# Side-chain replacements in a minibinder against an Anaeromonas spore coat protein

Target, the spore coat protein or one domain of it: MDILNRKEMDSQMLHFIDEQLQEELLMQKKYINYSNQLFDSELKDICISGSKKHKENYDSILNYLTAKEGS

Starting binder, 94 residues: MSSNELLNPDYVAAMEEELDELYDALAERKGEDLADLLVGYISQSFAISVNFKRRLAEEGLSEEEIESIAGNDEEETTERKIAVLKRILEAAES

Modelled complex:
Amino acid sequence: MDILNRKEMDSQMLHFIDEQLQEELLMQKKYINYSNQLFDSELKDICISGSKKHKENYDSILNYLTAKEGS
Amino acid sequence: MSSNELLNPDYVAAMEEELDELYDALAERKGEDLADLLVGYISQSFAISVNFKRRLAEEGLSEEEIESIAGNDEEETTERKIAVLKRILEAAES
């Protein structure tokens, strides 16, 4: 059971991380779309900053995954 | 009826506490790098959504208007991810 649990846990973690990666990409697009719908410049800036942060998160997660694979 | 729980400071504090506890457990079991990867980015995404909804409320938008613009997905998504992480930790212990 330990071997199976370890393998399923690794698979569950990879699936979870892949979902997080896709959600970071989705949130980038959502915040850009919000900025295009808002009229107030301060609210637009918040949306653009949020989108940028999600892009940074996407890049960091991807870099972690490629470093762990050993290329 | 919709609920804008991200505008409720008690809900936000409870979620942040739960995420902190998950971070600590994962960091102890799997190391800080993996805890950052699994929990840290969820915490950041949650904080971004909380800040955005607060700023909409500060600009005078009603809770219905905020839901129409920003949705209500982050509460459910964060809770679902916490549940999955708890199952991952439980599987590692058995």

The site was largely helical. In the starting model, binder helix 2 ran from a hydrophobic patch (target Met13, Phe16, Ile17, Ile61 and Tyr64) to another around target Tyr31, Tyr34 and Ile46. Binder helix 4 also covered target Phe16 and formed salt bridges with target Glu19, Glu23 and Lys30. All structures and effects described here were computed, and none was measured. Each variant was built on the current lead, initially the starting binder.

Variant 1. The predicted consequence of L37V, Q44N, I69L and K81F was weaker binding. In the lead, binder Lys81 had made a hydrogen bond to target Gln20 and a salt bridge to target Glu23, neither of which a phenylalanine side chain can form. That loss may have contributed, but the variant could not be placed reliably and no replacement was tested separately here.

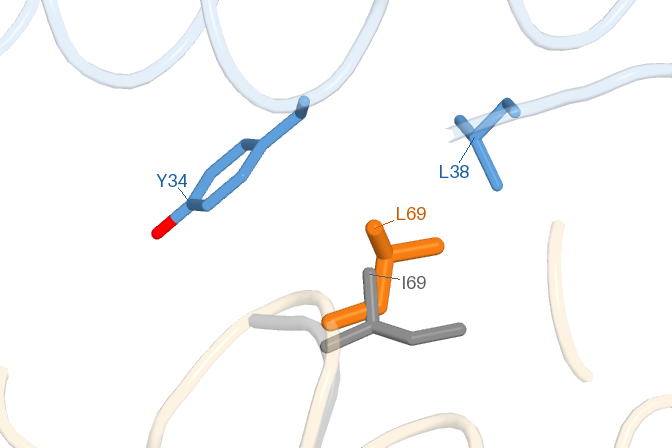
I69L near target Tyr34 and Leu38, with the variant laid onto the earlier pose (old side chain gray, new one orange, target residues blue). Each close-up shows one of several predicted models, with close polar atoms joined by dashes; only those that persist from model to model count as bonds in the text.

Variant 2. With L37V, Y41V, Q44N and K81F included, the binder was predicted to track the current lead closely. It sat differently, however: binder Val37 and Val41 lay against target Tyr34, and binder Phe81 against target Ile46 and Cys47. The tie therefore said little about the original contacts, and the lead was retained.

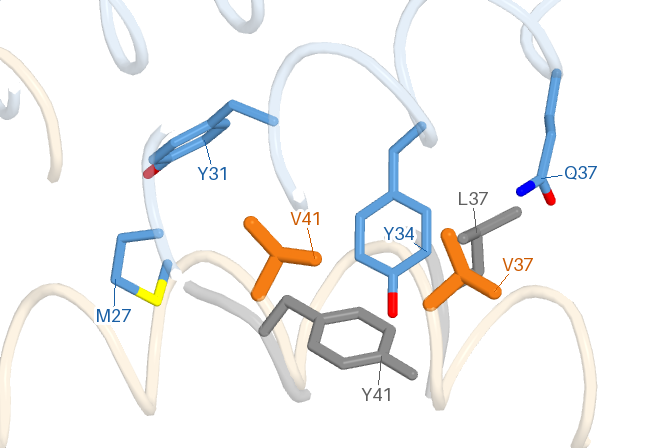
Y41V and L37V with target Met27, Tyr31, Tyr34 and Gln37, the old binder laid onto the new pose.

Variant 3. With L34Q and R55K, the binder ranked below the current lead in predicted binding. Binder Leu34 had rested on target Met13, while binder Arg55 had paired with target Glu42 and touched target Ile46. No dependable pose emerged, so a penalty for added polarity or a shorter charged side chain remained conjecture.

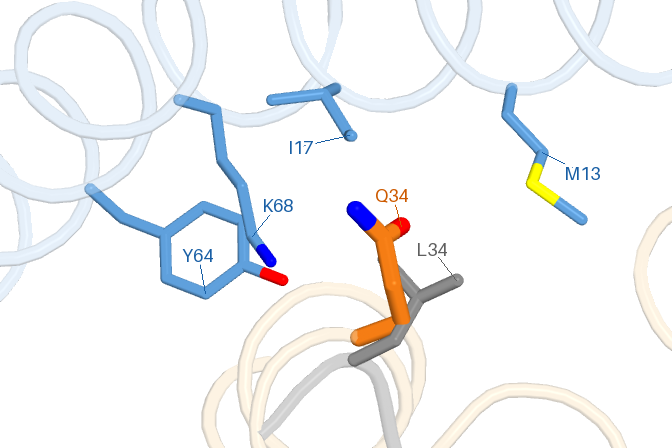
L34Q with target Met13, Ile17, Tyr64 and Lys68, the variant laid onto the earlier pose.

Variant 4. When the binder took on I48H, A70F, E74D and L85W, its modelled engagement with the target was impaired. Binder Ile48 had nestled among target Tyr31, Lys53 and His54, and binder Leu85 against target Phe16. Polar histidine or bulky tryptophan may have fitted poorly, although the new contacts could not be established.

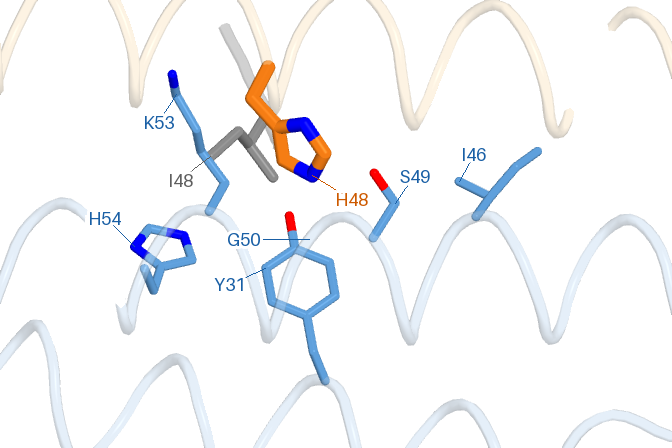
I48H with target Tyr31, Ile46, Ser49, Gly50, Lys53 and His54.

Variant 5. Next to the current lead, the variant with L38T and A70V was predicted to bind far better, and it became the lead. On helix 2, binder Thr38 kept leucine's contacts with target Phe16 and Ile17, and backbone hydrogen bonds now linked binder positions 37 and 38 to target Gln20. On helix 3, binder Val70 pressed against target Tyr34, which alanine had only grazed. Target Met13 gained contact with binder Leu85 and lost it with binder Lys30. The smaller threonine perhaps let the helix settle closer, but the credit could not be divided between the replacements.

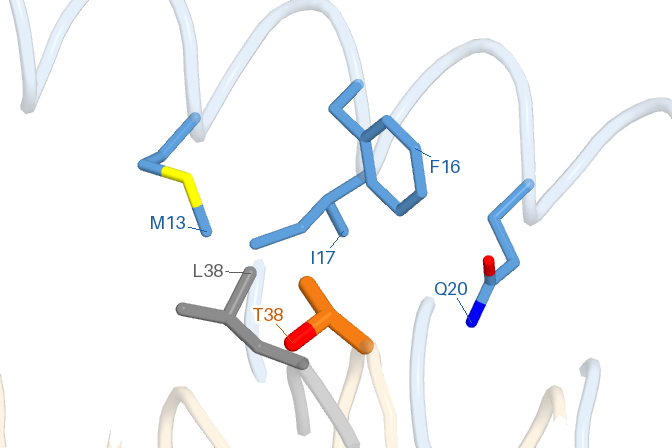
L38T with target Met13, Phe16, Ile17 and Gln20.

Variant 6. The computed consequence of I42N was greatly weakened binding. Binder Ile42, on helix 2, had lain against target Phe16. The variant had no reliable pose, but this single replacement suggested that a polar amide was a poor substitute for a hydrocarbon beside that ring.

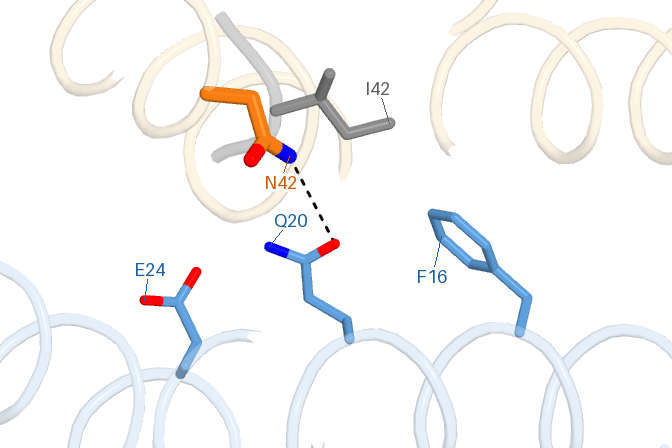
I42N with target Phe16, Gln20 and Glu24.

Variant 7. With Y41V included, the binder was expected to outbind the current lead, and the replacement was kept. On helix 2, tyrosine had contacted target Asn57, Ser60 and Ile61, whereas valine met target Gln20, Glu24 and Asn57. Binder Leu37 and Ile48 gained contacts with target Ser60 and Gly50, respectively. The compact side chain may have seated the helix better, despite the loss of the hydrogen bond from binder Ser49 to target Tyr31 and of binder Val70's contact with target Tyr34.

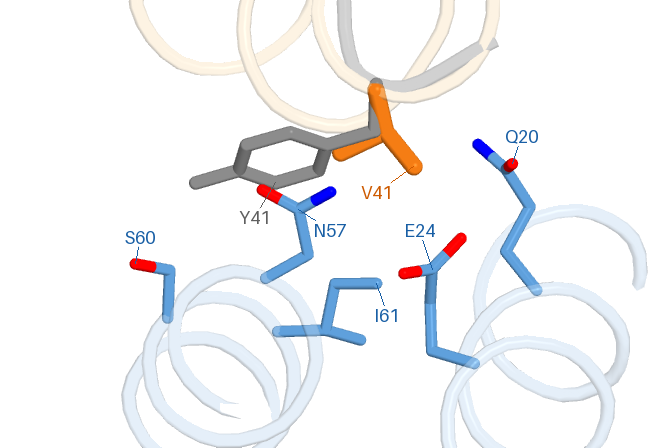
Y41V with target Gln20, Glu24, Asn57, Ser60 and Ile61.

Variant 8. With Q44G, F52L, K81Y and S94E, predicted binding fell far below that of the current lead. The replacements removed binder Gln44, hydrogen-bonded to target Asn57; the binder Phe52 ring, set among target Tyr31, Tyr34, Leu38 and Cys47; and the binder Lys81 charge facing target Glu23. Glycine can also destabilize a helix. Any of these could have mattered, and no trustworthy pose distinguished them.

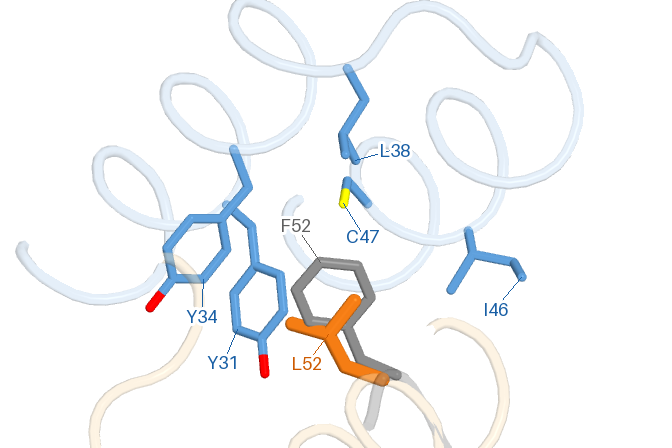
F52L with target Tyr31, Tyr34, Leu38, Ile46 and Cys47, the variant laid onto the earlier pose.

Variant 9. When the binder took on D73E, its predicted engagement was preserved. Either acid on helix 4 formed a salt bridge with target Lys30, suggesting that the pairing tolerated extra length. The lead kept aspartate.

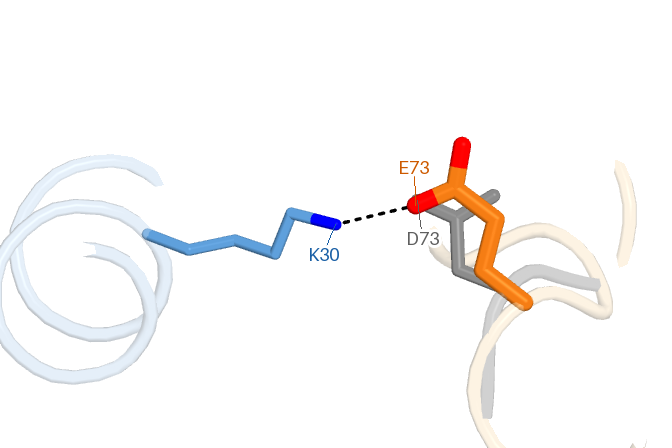
D73E with target Lys30.

Variant 10. Compared with the current lead, the I69L variant bound better in the model and was carried forward. On helix 3, isoleucine had only brushed target Tyr34, and leucine lay just within reach of target Tyr34, Gln37 and Leu38. Such marginal contacts did not explain the gain.

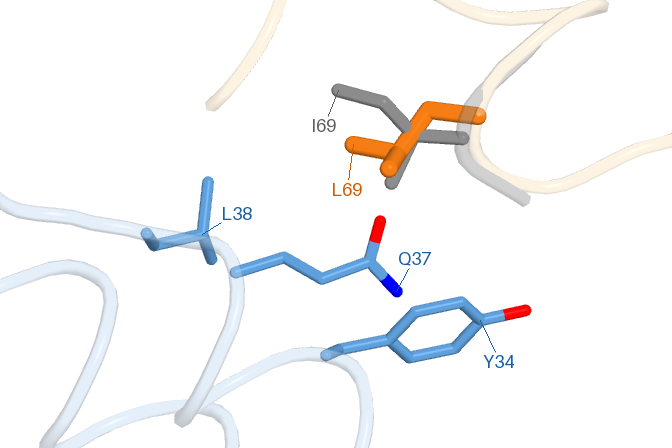
I69L with target Tyr34, Gln37 and Leu38.

Variant 11. The predicted result of V84S and A91L, both on helix 4, was essentially unchanged binding. Binder Ser84 maintained valine's contact with target Phe16. Binder Leu91 reached target Met9, whereas alanine had merely skimmed target Gln12. The replacements may have been neutral or offsetting, and neither was adopted at this step.

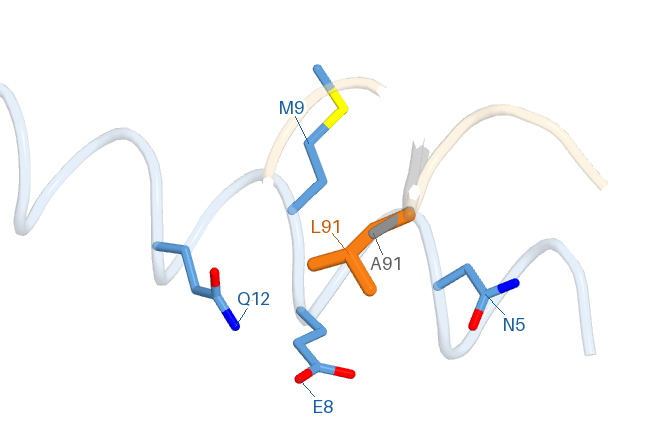
A91L with target Asn5, Glu8, Met9 and Gln12.

Variant 12. Carrying F52L and V70Y, the binder was expected to underperform the current lead. Binder Leu52 kept contact with target Tyr31 and Cys47 and added Ile46, but lost target Tyr34 and Leu38. Binder Tyr70 and Ser49 gained hydrogen bonds to target Tyr31. Losing the aromatic ring plausibly outweighed these gains, though the bulk of the new tyrosine could also have been responsible.

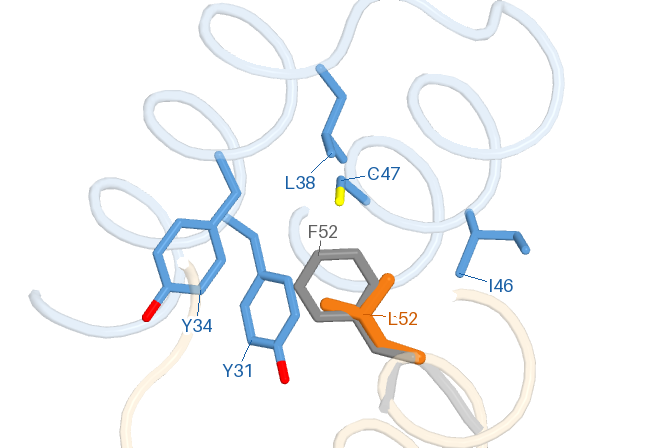
F52L with target Tyr31, Tyr34, Leu38, Ile46 and Cys47.

Variant 13. With K30R and V70F, the binder ranked alongside the current lead in predicted binding. The pose changed, taking binder position 70 from target Tyr34 to target Ile61 and Tyr64. Binder Arg30 found no steady partner, where lysine had lightly touched target Asp10. Neither replacement was kept.

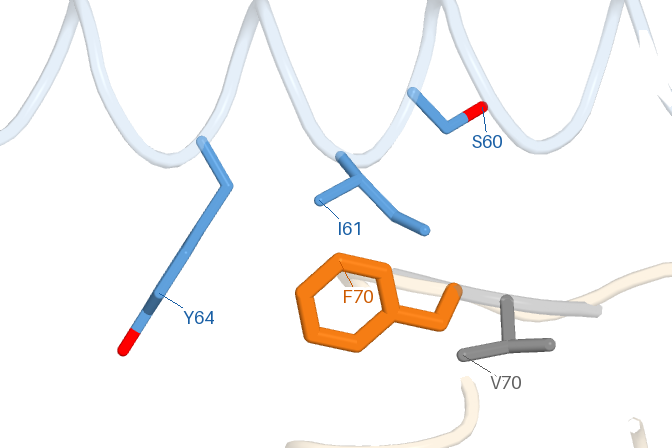
V70F with target Ser60, Ile61 and Tyr64, the old binder laid onto the new pose.

Variant 14. Once the binder took on R55D and D73Q, its computed engagement was impaired. Binder Asp55 still touched target Ile46 but lost arginine's salt bridge to target Glu42. Binder Gln73 offered target Lys30 a hydrogen bond in place of a salt bridge. Packing also shifted along helix 2, but poorer charge pairing seemed the simplest explanation.

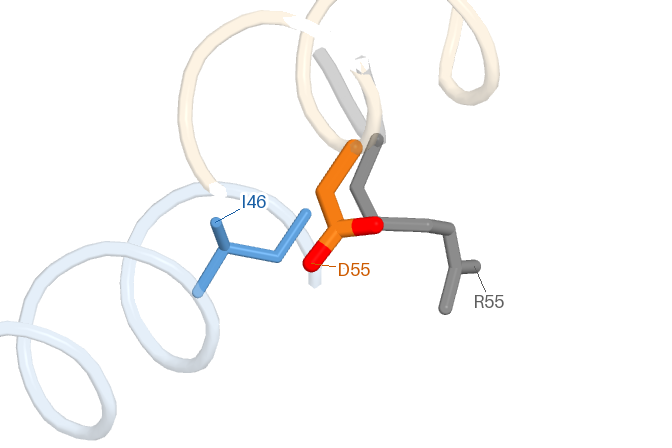
R55D with target Ile46, the old binder laid onto the new pose.

Variant 15. Next to the current lead, the variant with K30L, L37V, N51Y and A91L was predicted to bind better, and all four were kept. Binder Leu30 (helix 1) and Leu91 (helix 4) both met target Met9, and binder Tyr51 (helix 2) lay against target Ile46; their predecessors had scarcely reached the target. Binder Val37 lost target Ser60 but retained target Gln20, Ile61 and Tyr64. New hydrogen bonds involving backbone joined binder Val41 to target Asn57 and binder Gln44 to target Lys53. Wider hydrophobic coverage may have helped, although no replacement was isolated.

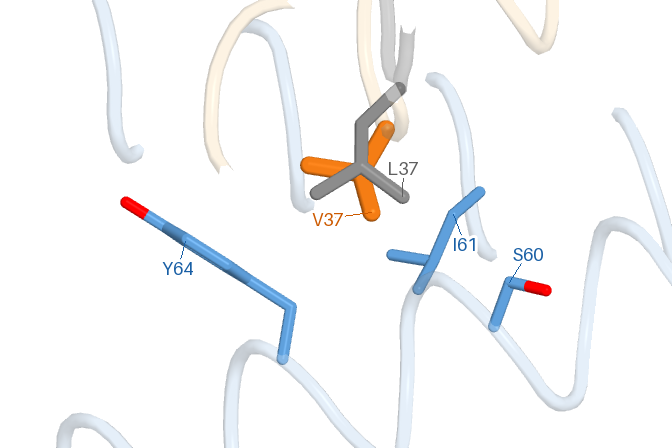
L37V with target Ser60, Ile61 and Tyr64.

Variant 16. The modelled consequence of F52R and E74H was much weaker binding. Binder Arg52 contacted target Tyr31, Tyr34 and Ile46 but lost target Leu38 and Cys47, and the hydrogen bonds gained in variant 15 disappeared. Binder His74, on helix 4, made fuller contact with target Met27 than glutamate had. A charge in a largely nonpolar pocket was the likelier cause, though the two effects were not separated.

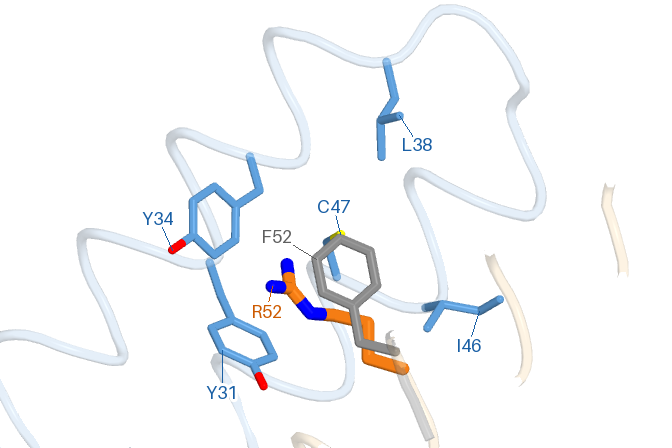
F52R with target Tyr31, Tyr34, Leu38, Ile46 and Cys47.

The best design overall was variant 15, carrying K30L, L37V, L38T, Y41V, N51Y, I69L, A70V and A91L. It was predicted to bind far better than the starting binder, and its interface was modelled with confidence.

Final binder: MSSNELLNPDYVAAMEEELDELYDALAERLGEDLADVTVGVISQSFAISVYFKRRLAEEGLSEEEIESLVGNDEEETTERKIAVLKRILELAES

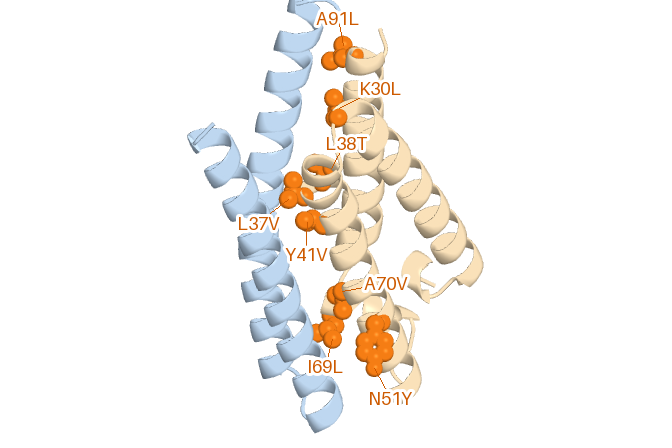
The final complex, with the target pale blue, the binder pale orange and side chains that differ from the start as orange spheres.

Overall, the predictions favored a binder anchored by helix 2, with compact side chains (Val37, Thr38 and Val41) near target Gln20 and a nonpolar residue at binder position 42. Further along, they favored binder Ile48 and an aromatic Phe52 against the target Tyr31 patch. The preferred design extended hydrophobic contact through binder Leu30, Tyr51, Leu69 and Leu91, and it paired binder Arg55 with target Glu42, binder Lys81 with target Glu23, and an acid at binder position 73 with target Lys30. Only binder positions 41, 42, 69 and 73 were tested singly, so the other preferences were less certain. The predictions argued against asparagine at binder position 42, against replacing the ring at 52, and against giving up the complementary charges.